Antibody variants against a Bacillales peptidase A2 domain-containing protein

The target is a peptidase A2 domain-containing protein from Bacillales: MDIHYDGNLLTVELTVQYRSQSMKISDVIVDTGSSHTVFSPDVLEKIGVTYENGDPVYEAYGIGGTVPFYTKILDEIIIDSLRLERVEVDVGMLPKSHQGLLGLDILQANGFVVDLDKLELRLPESIS

The starting antibody Fv, numbered sequentially along each chain, is: VH: QVQLVQSGAEVKKPGSSVKVSCKASGYNFKFFSIHWVRQAPGQGLEWMGEIFPIIDLPDYNQRFKGRVTITADESTSTAYMELSSLRSEDTAVYYCARVAIFEEDEDEIWGQGTLVTVSS VL: DIVMTQTPLSLSVTPGQPASISCRSSQSLLIDDGDNMLHWYLQKPGQSPQLLIYEASNRESGVPDRFSGSGSGTDFTLKISRVEAEDVGVYYCMQVFQSPKTFGQGTKLEIK

The two are predicted to dock like this:
């Protein structure tokens, strides 16, 4: 799939599904410096993802102190031709209204290649 | 214009409860945390807790032993702090504050304060 | 709870002279990315507190550059290079490293 480069950040578009709803998320940062995939609660609310009592919560630092994130299992994430089922993601605030971060929990776990020459996110091929 | 406007002063009896409101205007209420801080007469500042309205998740100072409840209503852009089982030492000015999460966020803003007097 | 200790608790300064306020925490406020989770506030007489310095050394918008913050870990300092009459009030440090967030006792600044 194509990576969009704005001179600062690398972004991709992906599709998420939760229960009976799906949506395309177009501003997802490719972040090899993050161990976790994160989506903005503002975005995921559109497909019915909300904090529910008992969802795991963890904290990260912002200016005002620790900021809570909660964990949700999405039914499906579609990245180009790859369909990932029952995917654990974190939900929490992102800077500059970014919609998501694609982290190593997905990138490394599936062997994704970040090709900066071609501006592509792809799975490795056995033939080349 | 960004502002936080708090409810008016209250006089309460020991053992009762008080609920202070903090109405936000001029910004997107759900994208900032709201903190509650109190100040007894002639004393310093004491953090009571906070809430993140976008996920409706409060965090409390355990010194209050479950007497404090912090809530947010996105439809009215209003945060609330309720303090139950009031004692005379709860006499204070109660402040709400909008606190930035990220460096690029807008500046921190405080409400005007609400005096709560607890007397028999 | 993290205990925040300010010194001095009271400070009387001639206009135009510098002032320095110390804040010490009972544990390090330094997080892994190199930020110190400490803020400085001023409460002018009859007013709500206002944020002056965030994360030890960054001035909030509209704060004059005569205010500066420094320090790391457990020891922090707020400096005013030239005190003006409008600087009168009580100065607080605050840790935002962990819950519960806690303030120092305050330092009252007066003009002599």
């Amino acid at each position: 799939m194509d990576i969009h480069y704005d001179g600062n950040l690398l972004t991709v578009e992906l599709t998420v599904q939760y229960r009976s709803q799906s949506m395309k998320i177009s501003d997802v940062i490719v972040d090899t410096g993050s161990s976790h995939t994160v989506f903005s609660p503002d975005v995921l609310e559109k497909i019915g993802v909300t904090y529910e009592n008992g969802d795991p919560v963890y904290e990260a630092y912002g200016i005002g102190g620790t900021v809570p994130f909660y964990t949700k299992i999405l039914d499906e994430i579609i990245i180009d031709s790859l369909r990932l089922e029952r995917v654990e993601v974190d939900v929490g605030m992102l800077p500059k209204s970014h919609q998501g971060l694609l982290g190593l929990d997905i990138l490394q776990a599936n062997g994704f290649v970040v090709d900066l020459d071609k501006l592509e996110l792809r799975l490795p091929e056995s033939i080349s | 214009q960004v502002q936080l406007v708090q409810s008016g002063a209250e006089v309460k009896k020991p053992g009762s409860s008080v609920k202070v409101s903090c109405k936000a205007s001029g910004y997107n209420f759900k994208f900032f945390s709201i903190h509650w801080v109190r100040q007894a007469p002639g004393q310093g500042l004491e953090w009571m807790g906070e809430i993140f309205p976008i996920i409706d998740l409060p965090d409390y100072n355990q010194r209050f032993k479950g007497r404090v409840t912090i809530t947010a209503d996105e439809s009215t852009s209003t945060a609330y702090m309720e303090l139950s089982s009031l004692r005379s030492e709860d006499t204070a000015v109660y402040y709400c504050a909008r606190v930035a999460i990220f460096e690029e966020d807008e500046d921190e803003i405080w409400g005007q304060g609400t005096l709560v007097t607890v007397s028999s | 709870d993290i205990v925040m200790t300010q010194t001095p608790l009271s400070l009387s300064v001639t206009p135009g002279q510098p002032a320095s306020i110390s804040c010490r925490s009972s544990q390090s406020l330094l997080i892994d990315d190199g930020d110190n989770m400490l803020h400085w506030y001023l409460q002018k007489p009859g007013q709500s507190p206002q944020l002056l310095i965030y994360e030890a050394s960054n001035r909030e918008s509209g704060v004059p550059d005569r205010f500066s913050g420094s320090g790391s870990g457990t020891d922090f300092t707020l400096k005013i290079s030239r005190v003006e009459a409008e600087d009168v009030g009580v100065y607080y440090c605050m840790q935002v490293f962990q819950s519960p967030k806690t303030f120092g006792q305050g330092t009252k600044l007066e003009i002599k």

All structures and binding outcomes here come from a prediction model, not from measurement.

Trial 1. Light I31Y replaces an isoleucine that rests against target Tyr61. The variant underperforms the starting design in silico. The new tyrosine still meets Tyr61, but light Met37 loses contact with that residue, and hydrogen bonds from light Phe97 and heavy Ala100 to the target disappear. The larger ring probably disturbs its neighbours. The starting design remains the parent, the best design so far.

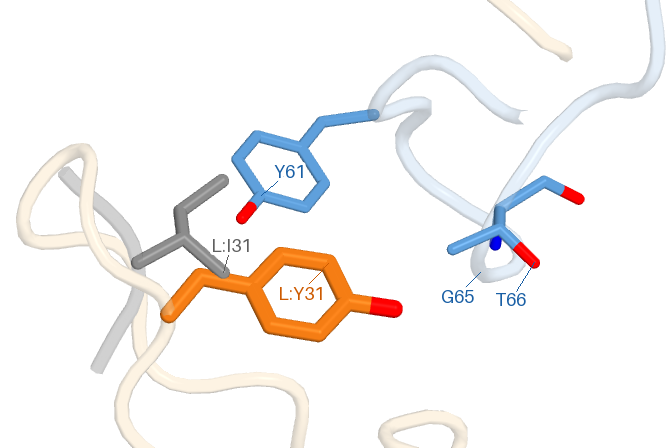
Light I31Y near target Tyr61, Gly65 and Thr66, with the old side chain gray, the new one orange and target residues blue. In every panel, a dashed line is a polar contact in that particular model; the description keeps to bonds found in a majority of the models.

Trial 2. Light M37N/V96Y changes a methionine touching target Tyr61 and a valine lying against target Gly64 and Gly65. The pair is predicted to be very harmful. Both new residues keep those contacts, and light Tyr96 adds packing and a hydrogen bond to target Ile63. Tyrosine may crowd the glycine-rich loop, or asparagine may suit an aromatic partner poorly; the effects cannot be separated.

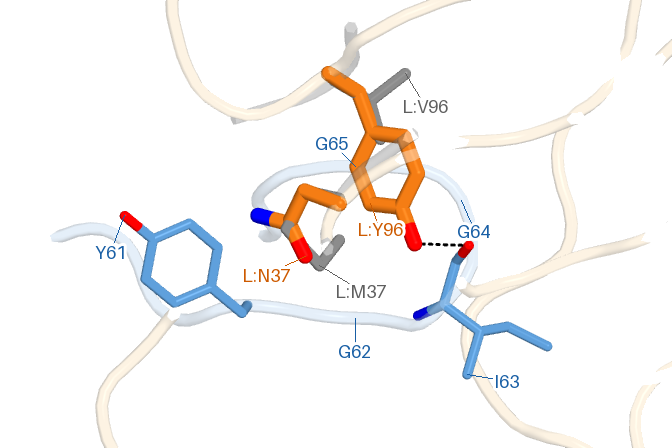
Light M37N/V96Y beside the target stretch from Tyr61 to Gly65.

Trial 3. Heavy L57P removes a leucine that touches target Tyr51 and Val57. The replacement is predicted to be harmless, though it brings no gain and is not kept. Proline makes no lasting target contact, which suggests that the leucine's contacts are dispensable.

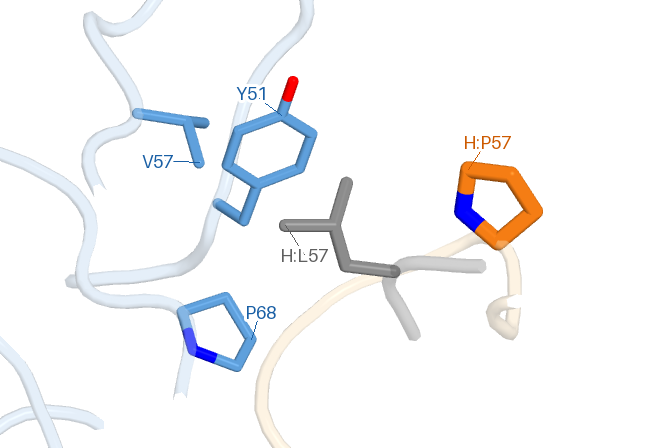
Heavy L57P with target Tyr51, Val57 and Pro68.

Trial 4. Heavy F31D puts a small acid in place of a ring lying against target Asp42 and Met93. By the model, this variant is more likely to bind, and it becomes the parent. The aspartate only grazes Met93, and the salt bridge between heavy Lys30 and target Glu45 is lost, so the contacts do not explain the gain. The site may simply suit a small polar group.

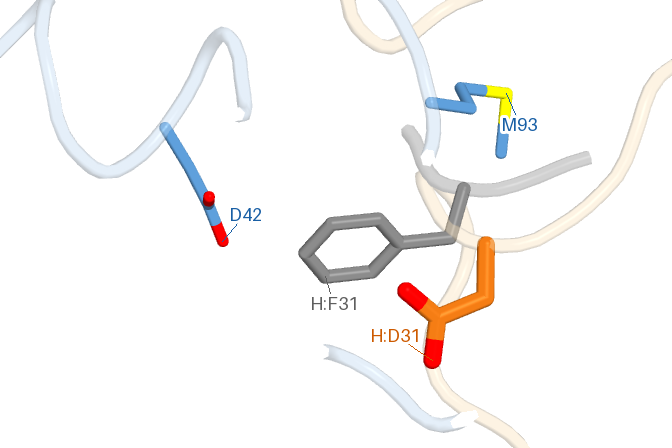
Heavy F31D beside target Asp42 and Met93.

Trial 5. Heavy F52I/light V96E alters a phenylalanine on target Val67 and Pro68, along with the valine on target Gly64 and Gly65. The combination underperforms in silico. Heavy Ile52 hardly reaches the target, while light Glu96 stays against both glycines and hydrogen-bonds to the Gly65 backbone. Lost aromatic packing, the cost of burying a charge, or both could be responsible.

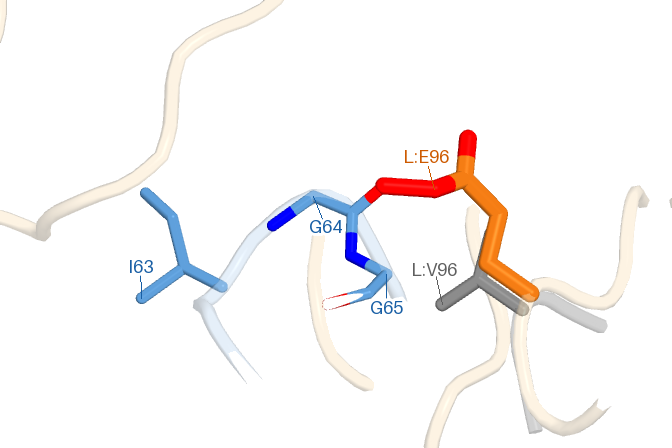
Light V96E with target Ile63, Gly64 and Gly65.

Trial 6. Light E55D shortens a glutamate that only brushes target Gly62 and Ile63. Predicted binding is essentially unchanged, and the parent stays. Aspartate keeps the charge and a faint contact with Ile63, consistent with a peripheral role.

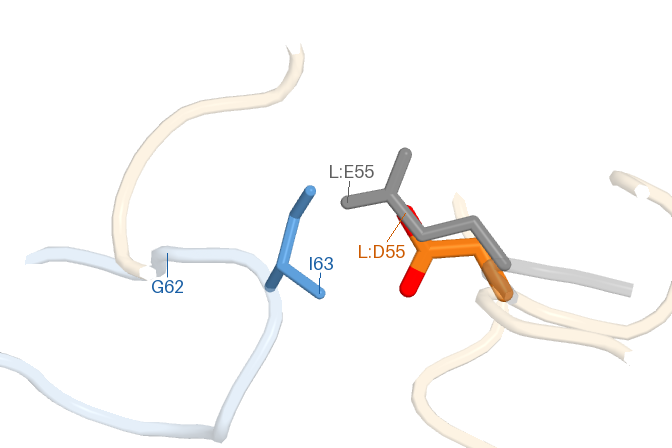
Light E55D near target Gly62 and Ile63.

Trial 7. Heavy I101V trims an isoleucine that contacts target Val67 and Met93 and shares a backbone hydrogen bond with target Ile63. The variant performs about as well as the parent in silico and is not adopted. Valine preserves all three interactions, so the extra carbon appears unnecessary.

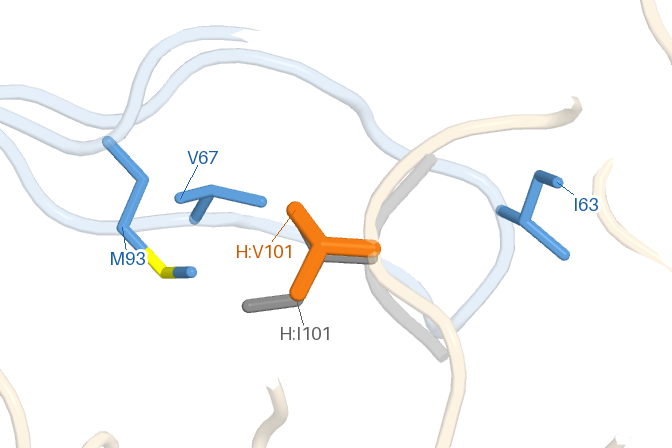
Heavy I101V among target Ile63, Val67 and Met93.

Trial 8. Heavy A100R puts a long, charged side chain on a residue whose backbone hydrogen-bonds to that of target Gly64. The change is predicted to be harmless, and the parent is retained. Arginine loses the bond but leans against target Ile63, perhaps trading one interaction for another of similar value.

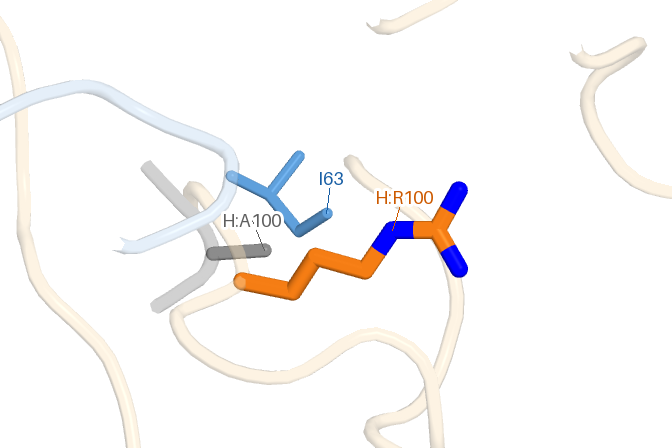
Heavy A100R beside target Ile63.

Trial 9. Heavy I54M/A100P changes the same alanine, together with an isoleucine touching target Pro41, Asp42 and Met93. The pair outperforms the parent in silico, and both replacements are carried forward. Methionine keeps the same three partners, proline keeps the backbone bond to target Gly64, and heavy Ile55 now reaches Met93. Flexible methionine may fit more easily, or proline may steady its loop, but neither is tested alone.

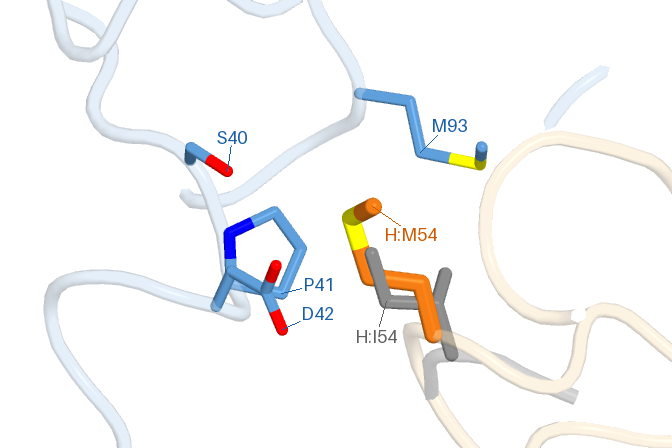
Heavy I54M with target Ser40, Pro41, Asp42 and Met93.

Trial 10. Heavy I55L moves the branch point of a side chain that contacts target Pro41, Pro68, Tyr70 and Met93. The model finds the variant about as likely to bind as the parent, which stays. Leucine touches the same residues, suggesting that this hydrophobic patch hardly distinguishes the two isomers.

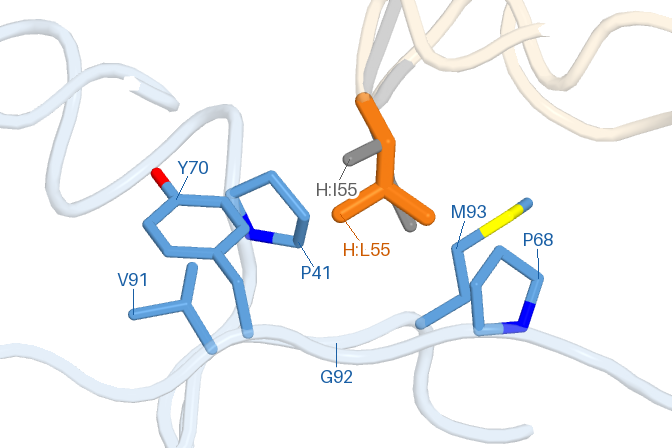
Heavy I55L with target Pro41, Pro68, Tyr70 and Met93.

Trial 11. Heavy F52G removes the ring that covers target Val67 and Pro68. This is predicted to be harmful. Glycine has no persistent target contact, and its neighbours rearrange: heavy Met54 leaves target Asp42 and Met93 for Pro68. The phenylalanine probably both supplies packing and holds the surrounding loop in position.

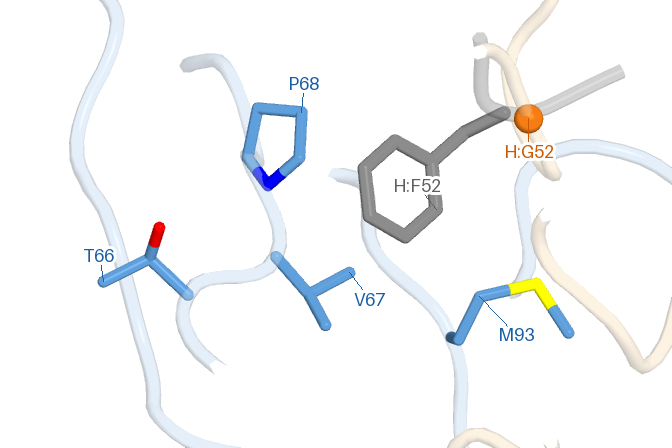
Heavy F52G near target Thr66, Val67, Pro68 and Met93.

Trial 12. Heavy D56G removes an aspartate side chain that has no regular partner on the target. The replacement is neutral in silico and is not kept. Glycine makes no steady contact either, and the loop apparently tolerates both the lost charge and the added flexibility.

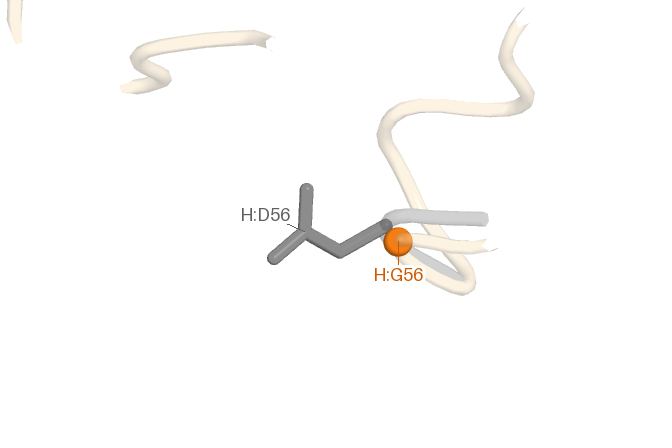
Heavy D56G, with no target residue close enough to be drawn.

Trial 13. Heavy I101W/light V96T enlarges the isoleucine on target Val67 and Met93 and introduces a hydroxyl at the position facing target Gly64 and Gly65. By the model, the variant is far less likely to bind. Tryptophan additionally reaches target Gly62 and Phe69, but heavy Ile55 and Phe102 lose Met93, and threonine loses Gly65. The large ring may displace its neighbours, although the threonine could also be responsible.

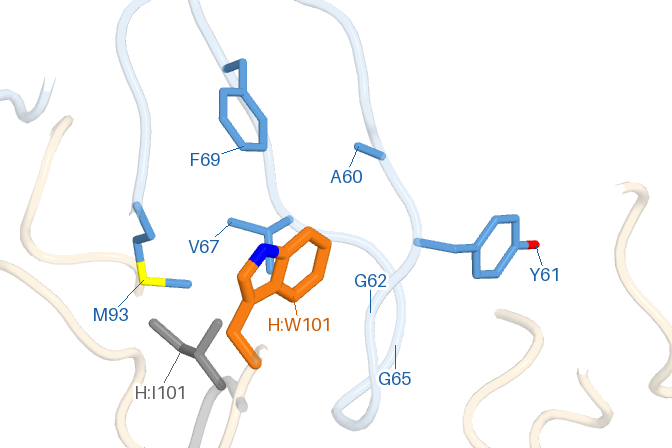
Heavy I101W among target Gly62, Val67, Phe69 and Met93.

Trial 14. Heavy I55W places a large aromatic group where isoleucine meets target Pro41, Pro68, Tyr70 and Met93. It is predicted to be helpful and joins the parent. Tryptophan gives up Met93 but adds target Phe69, Val91 and Gly92, plus a hydrogen bond to the Pro68 backbone. Elsewhere, heavy Asp31 gains a hydrogen bond to target Ser97, while heavy Pro100 loses its bond to target Gly64. The likely advantage is a broad ring with a hydrogen-bond donor, which neither isoleucine nor leucine offers.

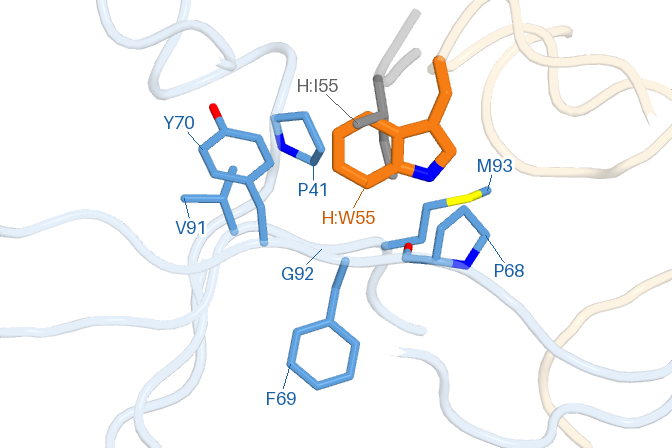
Heavy I55W with target Pro41, Pro68, Phe69, Tyr70, Val91 and Gly92.

Trial 15. Heavy D105G/light I31L changes an aspartate hydrogen-bonded to the backbone of target Lys96 and the isoleucine on target Tyr61. The variant underperforms the parent by a wide margin in silico. Leucine still touches Tyr61, but glycine loses the bond. Heavy Trp55 also shifts toward target Val67 and Met93, giving up Phe69, Tyr70 and its bond to Pro68. Either replacement may alter how the whole antibody sits.

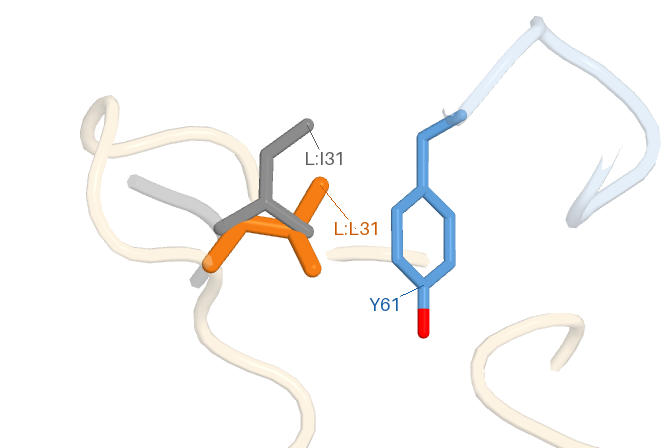
Light I31L beside target Tyr61.

Trial 16. Heavy P100W replaces a proline that now only skims target Ile63 and Gly64. The change is predicted to be very harmful. Tryptophan presses against Ile63 and restores the backbone bond to Gly64, while heavy Trp55 loses target Val91, so the contacts hardly explain so large a drop. Since flexible arginine is tolerated here in an earlier parent, rigid bulk may be the difficulty.

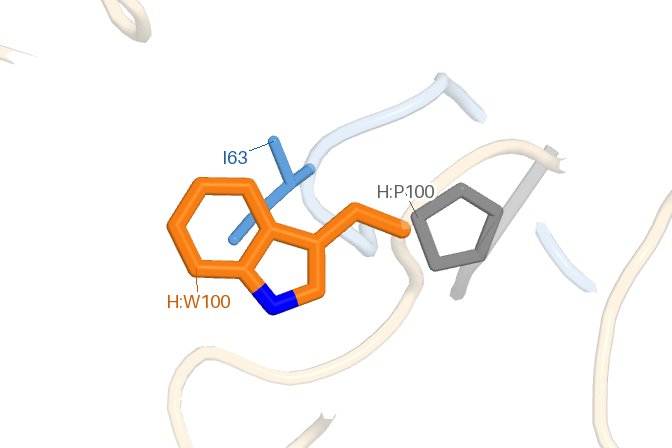
Heavy P100W beside target Ile63.

The best design overall comes from trial 14 and carries heavy F31D/I54M/I55W/A100P with an unchanged light chain. By the model, it is far more likely to bind than the start, and its interface is predicted with confidence.

Its sequence is: VH: QVQLVQSGAEVKKPGSSVKVSCKASGYNFKDFSIHWVRQAPGQGLEWMGEIFPMWDLPDYNQRFKGRVTITADESTSTAYMELSSLRSEDTAVYYCARVPIFEEDEDEIWGQGTLVTVSS VL: DIVMTQTPLSLSVTPGQPASISCRSSQSLLIDDGDNMLHWYLQKPGQSPQLLIYEASNRESGVPDRFSGSGSGTDFTLKISRVEAEDVGVYYCMQVFQSPKTFGQGTKLEIK

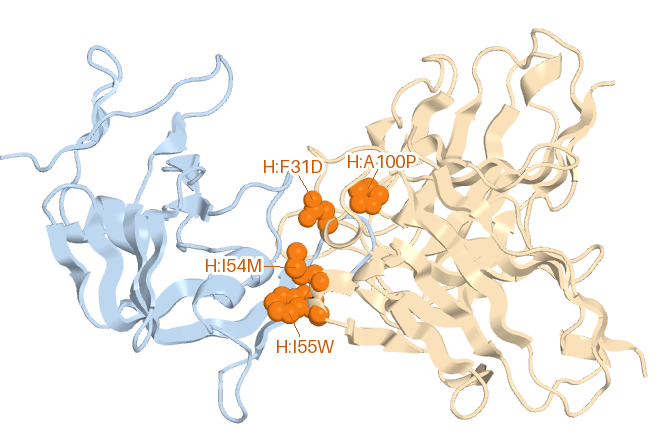
The final complex, with the target pale blue, the binder pale orange and side chains that differ from the start as orange spheres.

Against this target, the predictions favor broad hydrophobic coverage of target Pro41, Val67 to Tyr70 and Val91 to Pro95. Heavy 55 does best with tryptophan and heavy 52 with phenylalanine, while heavy 101 accepts isoleucine or valine. Heavy Phe102, never varied, completes this patch. Heavy Met54 and Pro100 are favored as a pair, and heavy 31 prefers aspartate to phenylalanine. Heavy 56, heavy 57 and light 55 tolerate the replacements tried.

Along the target stretch from Tyr61 to Gly65, the predictions favor keeping the moderate nonpolar side chains of light Ile31, Met37 and Val96, beside the hydrogen bonds from light His39 and Phe97. Heavy Asp105, bonded to target Lys96, also seems worth keeping, though the evidence for it and for light Met37 and Val96 comes only from paired replacements. The changes to avoid are removing the ring at heavy 52 and adding large rings near the target's glycine-rich loop, at light 31, heavy 100 and possibly light 96 and heavy 101.